# Fitting a minibinder to the β-sheet surface of major sperm protein

The site on major sperm protein from Spirurina posed an awkward chemical problem. Its β-strands and loops mixed small nonpolar patches with lysines, arginines and polar backbone, so a binder had to bury hydrophobic surface without stranding charges or hydrogen-bonding groups. Binding was never measured; every structure and outcome described here came from computational prediction.

Target sequence: MVLKRLGKITEERYDLKLEPVELRWSTNGGLQKVFLSNPTNVRRAIKVKCSDNHLYRVNPVYSFIEPGQVLSVDVARQNGGAKVDKMIFVTAKANKGDQNPRTLFTEGASKPMMVLPLIAT

Starting binder, 67 residues: QEPYTEEEIAEAVRILARLYEQQGPGSPNYVENINDDSSRPRRLTREELLALLEAFIESLRARRAAQ

The binder had two helices joined by a long loop. Substitutions always refer to the binder, and each mutant was built on and compared with the current lead, initially the starting design.

## Y20F, V31L, N33S, S59D

Together, Y20F, V31L, N33S and S59D were predicted to be severely damaging, and the complex could not be modelled reliably. Binder V31 had nestled among target V48, K49, C50, N53 and V58, while Y20 lay against target R57. Binder N33 and S59 had hydrogen-bonded to the backbone of target S51 and L31, respectively. Any of these contacts might have suffered.

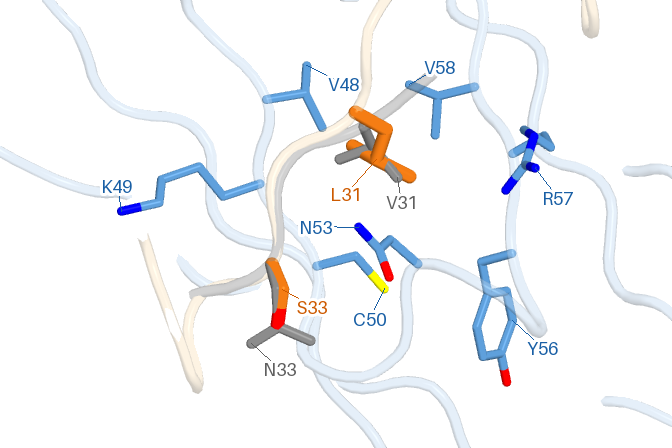
V31L and N33S near target V48, K49, C50, N53 and V58, with old side chains gray, new ones orange and target residues blue. In every panel, a dashed line is a polar contact in that particular model; only those that persist from model to model count as bonds in the text.

## N29D, N35D, S39R, F56V

The combination of N29D, N35D, S39R and F56V was predicted to be advantageous and became the current lead. Binder N29 had only grazed the target, whereas D29 reached target Y62 and formed a salt bridge with R102. Binder R39 gained a backbone hydrogen bond to target N53, and position 35 stayed off the interface. The smaller V56 kept target L31 but gave up G30 and A76. The new ion pair was a plausible contributor, though it was not tested alone.

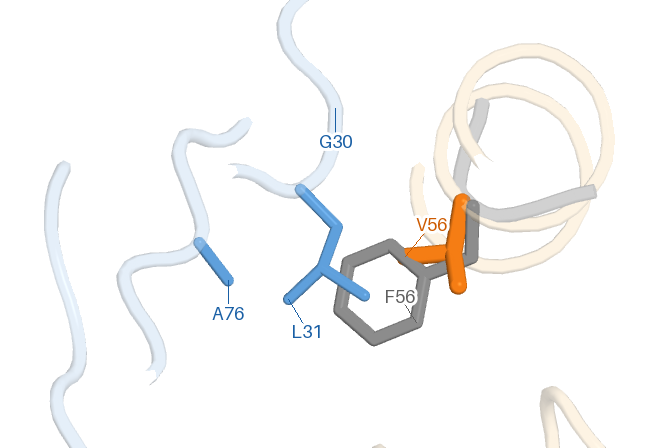
F56V beside target G30, L31 and A76.

## R14E, R39A, R46D

Heavy damage was predicted for R14E, R39A and R46D, and the contacts did not explain it. Binder positions 14 and 46 had no lasting target contact before or after, and A39 kept the backbone bond to target N53. Losing three arginines while adding two acids may have upset the binder's own electrostatics.

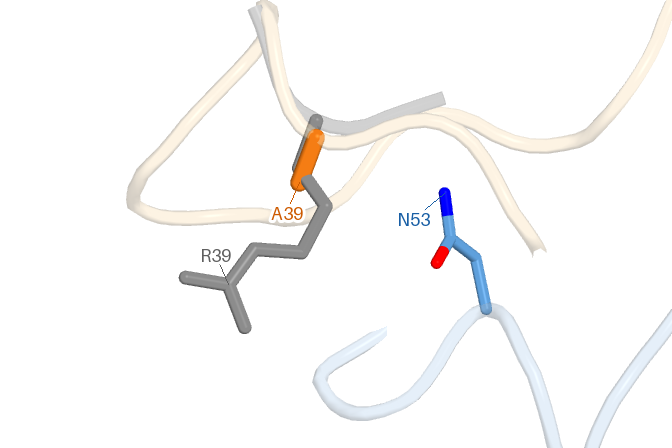
R39A beside target N53.

## L19Q, P41L, E48R, A55D

L19Q, P41L, E48R and A55D were predicted to be highly damaging, leaving the binder's placement uncertain. Binder L19, in the first helix, had covered target R57, V58 and N59, where a polar amide could be costly to bury. P41 had rested on target N53, while binder E48 and A55 were peripheral.

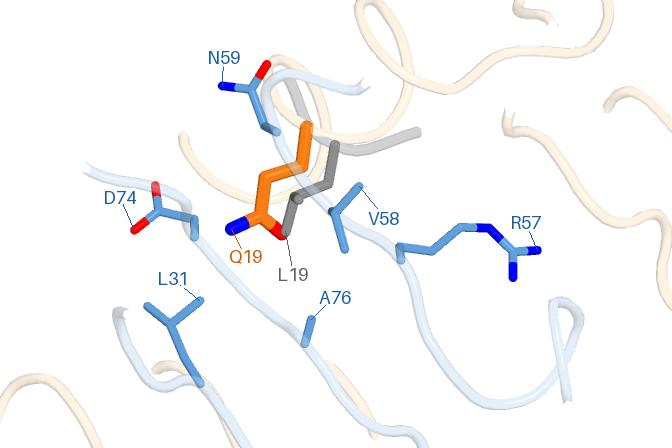
L19Q near target R57, V58 and N59, with the mutant overlaid on the earlier pose.

## L19N, Q23L, D29I, R42M

With L19N, Q23L, D29I and R42M, the predicted effect was severely damaging, and no dependable complex emerged. Asparagine shortened and polarized binder position 19, and isoleucine could not reproduce the salt bridge from D29 to target R102. Binder Q23 had touched target V61 and R42 had met H54 and R57, so the blame could not be assigned.

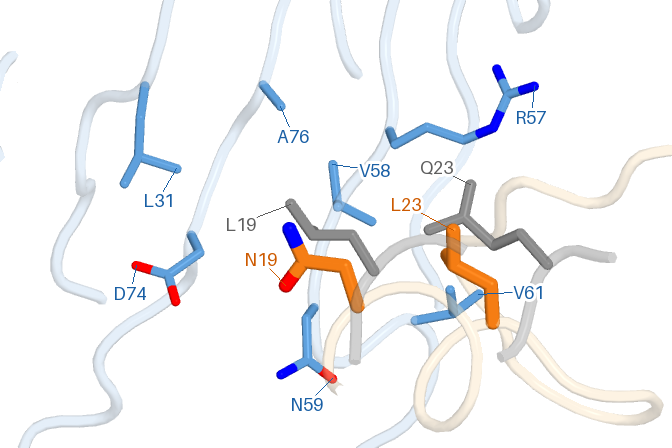
L19N and Q23L near target R57, V58, N59 and V61, with the mutant overlaid on the earlier pose.

## Q22M, V31I, S59E

The mutant carrying Q22M, V31I and S59E was predicted to be badly damaged. Binder M22 lost the glutamine's hydrogen bond to target N59, and E59 lost the serine's bond to the backbone of target L31. Binder I31 kept most of the valine's contacts, but both it and P41 lay less closely against target N53. New contacts with target H54 and R102 apparently did not compensate.

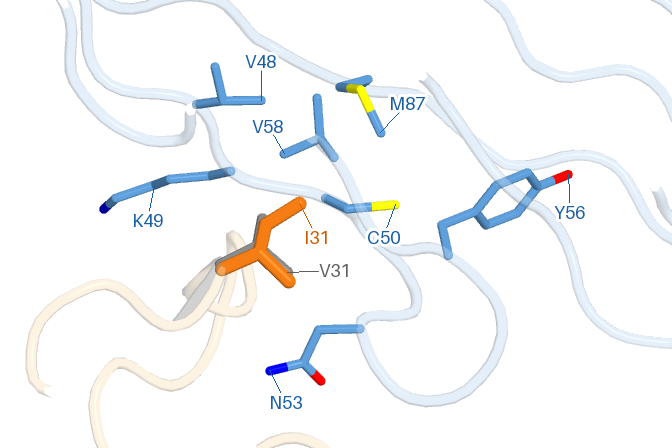
V31I among target V48, K49, C50, N53 and V58.

## Y20H, Y30F, V31T, N33L

Y20H, Y30F, V31T and N33L were also predicted to be very damaging, with no trustworthy binding arrangement. Threonine has nearly the shape of valine but would bring a hydroxyl to the patch around target V48 and V58. Leucine could not replace the side-chain bond from binder N33 to target S51. Binder Y20 had lain against target R57, whereas Y30 had made only glancing contact.

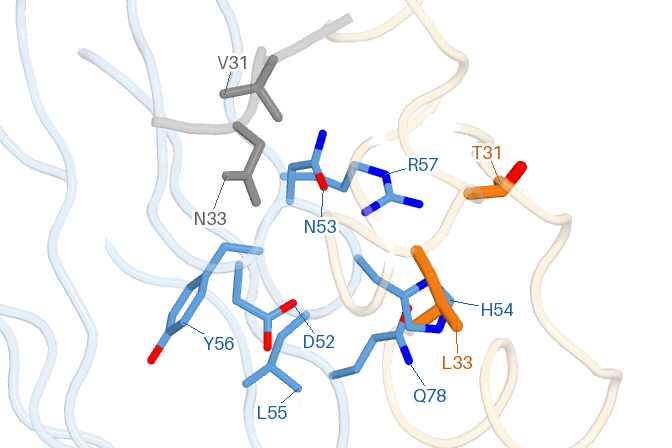
V31T and N33L with target N53, H54, Y56 and R57, the mutant overlaid on the earlier pose.

## V31I, E32H, I34H, R42Y

The prediction for V31I, E32H, I34H and R42Y was strongly damaging, although binder positions 32 and 34 kept their backbone pairing with target C50. H32 offered target K47 a hydrogen bond in place of a salt bridge. H34 reached target M113 but lost side-chain contact with C50, S51 and K86, and I31 drew away from C50 and N53. Binder Y42 kept target H54 but lost the bond to R57. Backbone pairing alone seemed insufficient.

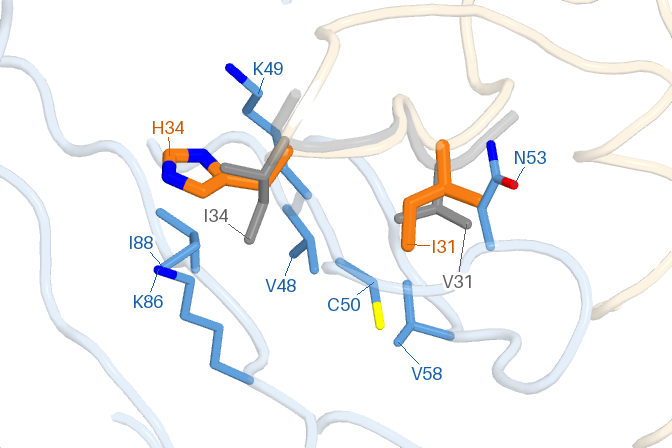
V31I and I34H against target V48, K49, C50, K86 and I88.

## P41R, R42Y, E48K

Severe damage was predicted when P41R, R42Y and E48K were combined, and the binder could not be placed with confidence. P41 and R42 had held the end of the binder's loop against target N53, H54 and R57. Removing the proline may have loosened that segment, and new basic residues may have been unwelcome near target R57.

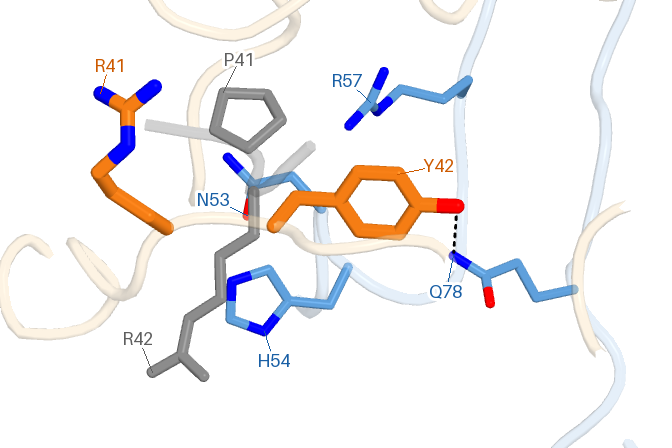
R42Y and P41R near target N53, H54, R57 and Q78.

## Y20L, I34G, R39Q, L44F

Y20L, I34G, R39Q and L44F were predicted to be very damaging. Binder I34 had spanned target K49, C50, S51, K86 and I88; glycine lost all of these, including the backbone bond, and neighboring N33 released target S51. Binder L20 only brushed target R57. Q39 kept its backbone bond and F44 added target H54 and R57, but these probably could not offset the detached stretch of loop.

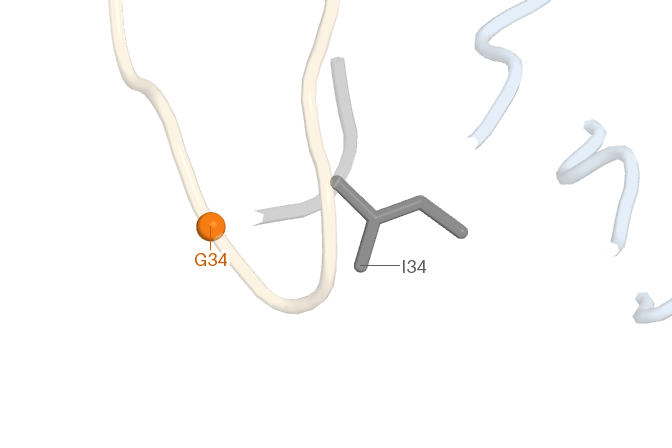
I34G, with the old binder overlaid on the new pose and no target residue near enough to draw.

## L19E, Y20W, D29E, A55Q

For L19E, Y20W, D29E and A55Q, the predicted damage was large and the complex unresolved. Glutamate put a charge where binder L19 had covered target V58, and tryptophan enlarged the ring beside target R57. Binder E29 preserved the charge that had paired with target R102 but changed its reach, and Q55 added bulk near target N28 to G30.

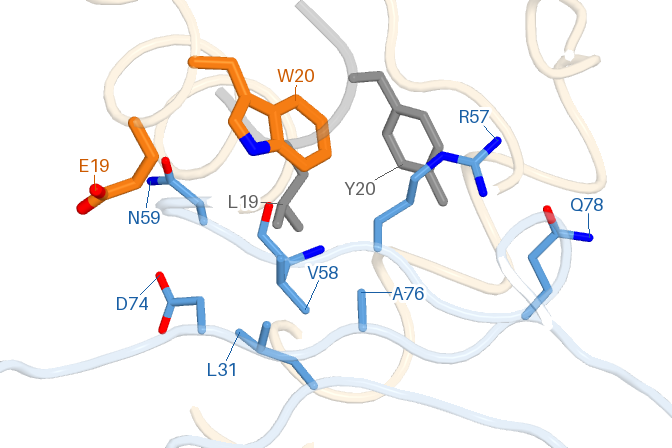
L19E and Y20W near target R57, V58 and N59, with the mutant overlaid on the earlier pose.

## E2R, E21G, D37P

E2R, E21G and D37P were predicted to be advantageous, and this mutant became the current lead. None of the new residues made lasting target contact, and P37 gave up the aspartate's salt bridge with target K49. Binder E32, however, now paired with both K47 and K49, and L19 gained a backbone bond to target R57 as R42 lost one. The benefit was presumably indirect, perhaps through loop shape or charge balance.

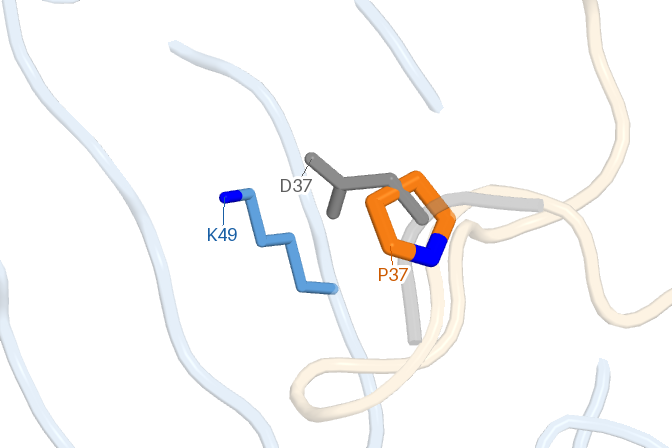
D37P near target K49.

## I15L, I34Y, L44Y

The set I15L, I34Y and L44Y was predicted to be damaging. Binder L15 still touched target L31, and Y44 added a hydrogen bond to the backbone of target H54. Y34 extended to target M113 but lost side-chain contact with C50 and S51, while binder L19 lost its backbone bond to R57. The aromatic rings may have widened the interface at the expense of its central fit.

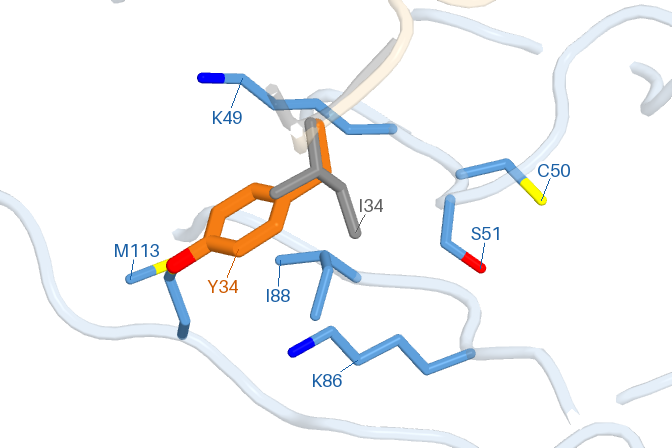
I34Y among target K49, C50, S51, K86, I88 and M113.

## R18Y, A55H, V56H, R63S

R18Y, A55H, V56H and R63S were predicted to be severely damaging. Binder Y18 settled against target N59, H55 bonded to the backbone of target N28, and S63 removed a like-charge approach to target K33. Yet binder H56 moved from target L31 to G29 and G30, and S59 lost L31 altogether. The second helix's weaker hold on that leucine was a likely cost.

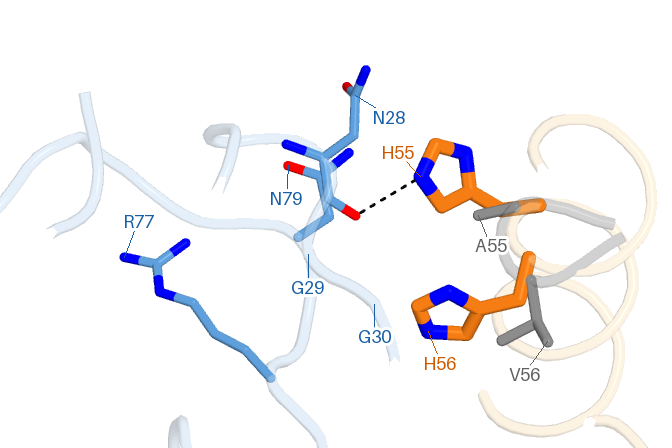
V56H and A55H near target N28, G29 and G30, with the old binder overlaid on the new pose.

## P28V, R39H, P41I, R42M

A damaging effect was predicted for P28V, R39H, P41I and R42M. Binder H39 lost the backbone bond to target N53, and M42 lost the hydrogen bond to H54. I41 exchanged target H54 for R57, V28 added little, and binder E32 lost its salt bridge with K49. Replacing two prolines may also have made the loop less ordered.

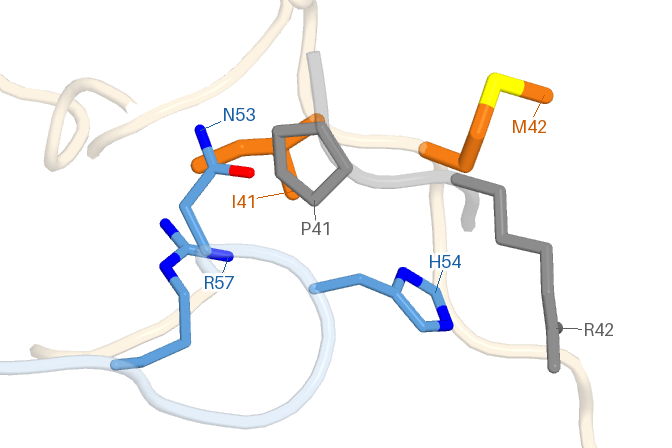
P41I and R42M beside target N53, H54 and R57.

## I15N, R18N, V31H, V56F

Combining I15N, R18N, V31H and V56F was predicted to be damaging. Binder N15 left target L31, although F56 retained it, and N18 stayed marginal. Binder H31 abandoned target V48, K49 and C50 for Y56, R57 and V61, bonding to the Y56 backbone, while L19 lost its bond to R57 and Y20 its contact there. The new polar contact seemed a poor trade for the valine's fit.

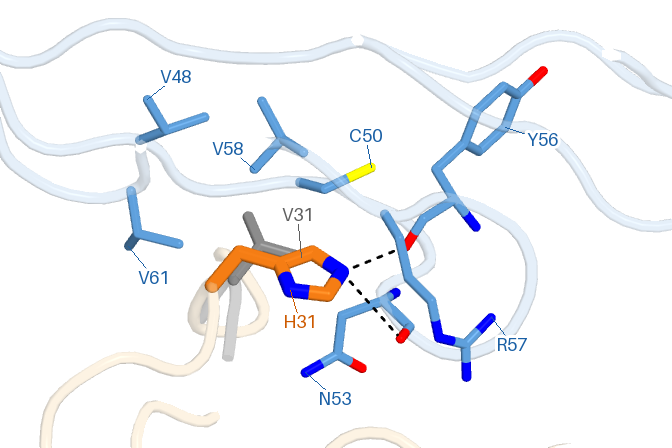
V31H among target V48, C50, Y56, R57, V58 and V61.

## D29L, R39Q, A55N, S59V

D29L, R39Q, A55N and S59V were predicted to be highly damaging. Binder L29 forfeited the salt bridge with target R102, and V59 touched target L31 without bonding to its backbone. Q39 kept its bond to target N53, and binder N55 and G26 found new ones to target N28 and R102. The lost polar pairings probably outweighed these gains.

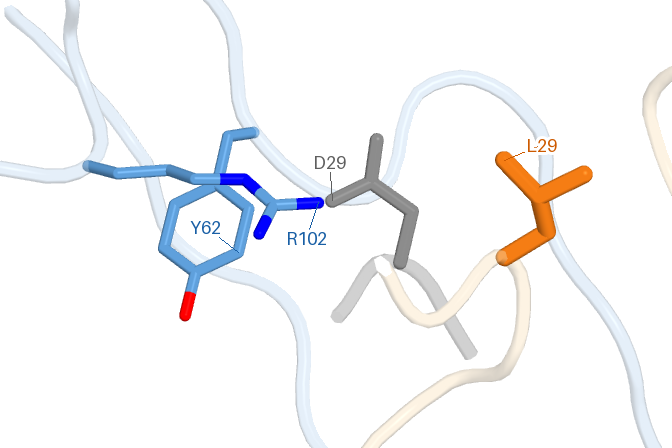
D29L near target Y62 and R102.

## L19D, E32Q, I34V, R39P

Large damage was predicted for L19D, E32Q, I34V and R39P, with no reliable model of the complex. Aspartate charged the binder's nonpolar contact with target V58, and glutamine neutralized the partner of target K47 and K49. Valine shortened the side chain reaching target I88, and proline could have distorted the backbone that bonded to N53.

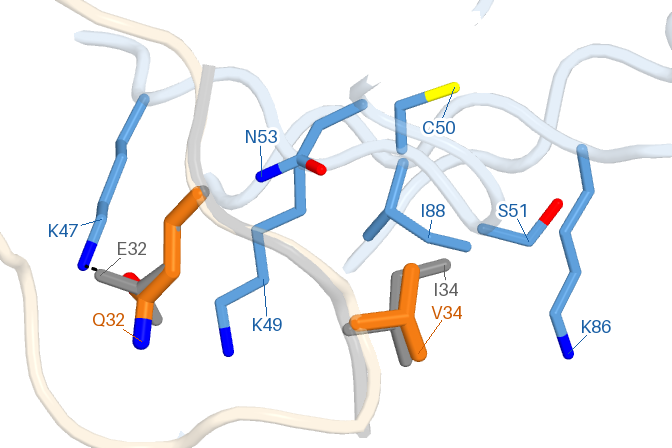
I34V and E32Q near target K47, K49, C50, K86 and I88.

## What the predictions favored

The best design carried N29D, N35D, S39R and F56V together with E2R, E21G and D37P. It was predicted to be far better than the start, with a confidently modelled interface.

Final sequence: QRPYTEEEIAEAVRILARLYGQQGPGSPDYVENIDDPSRRPRRLTREELLALLEAVIESLRARRAAQ

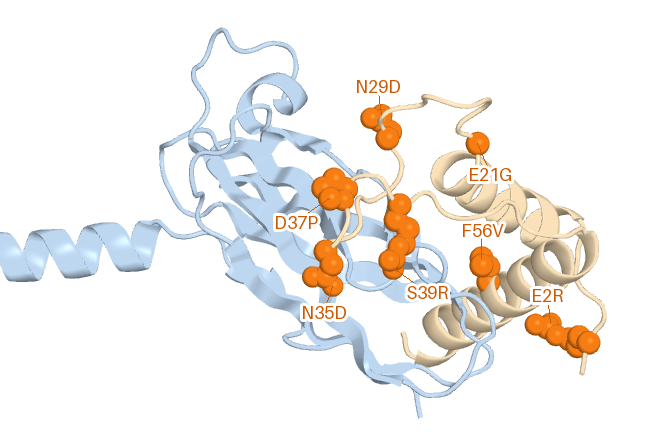
The final complex, with the target pale blue, the binder pale orange and side chains that differ from the start as orange spheres.

Because substitutions always came in groups, preferences at single positions remained inferences. The predictions favored a binder loop paired with the backbone of target C50, with branched aliphatic V31 and I34 covering the patches at target V48/V58 and I88. Around these they favored acids, E32 for target K47 and K49 and D29 for R102, and hydrogen bonds from binder N33 to target S51 and from R42 to H54, beside P41.

On the helices, they favored L19 and Y20 over target R57 to N59, and nonpolar I15, V56 and L60 around target L31, with the small hydroxyl of S59 meeting its backbone.

Best avoided, on these predictions, were polar or charged residues at binder position 19, rings or glycine at 34, and loss of the acids at 29 and 32. Even conservative replacements of V31 appeared only in poorer mutants. Extra peripheral contacts generally did not make up for disturbing this core, and residues away from the target could not be assumed to be neutral.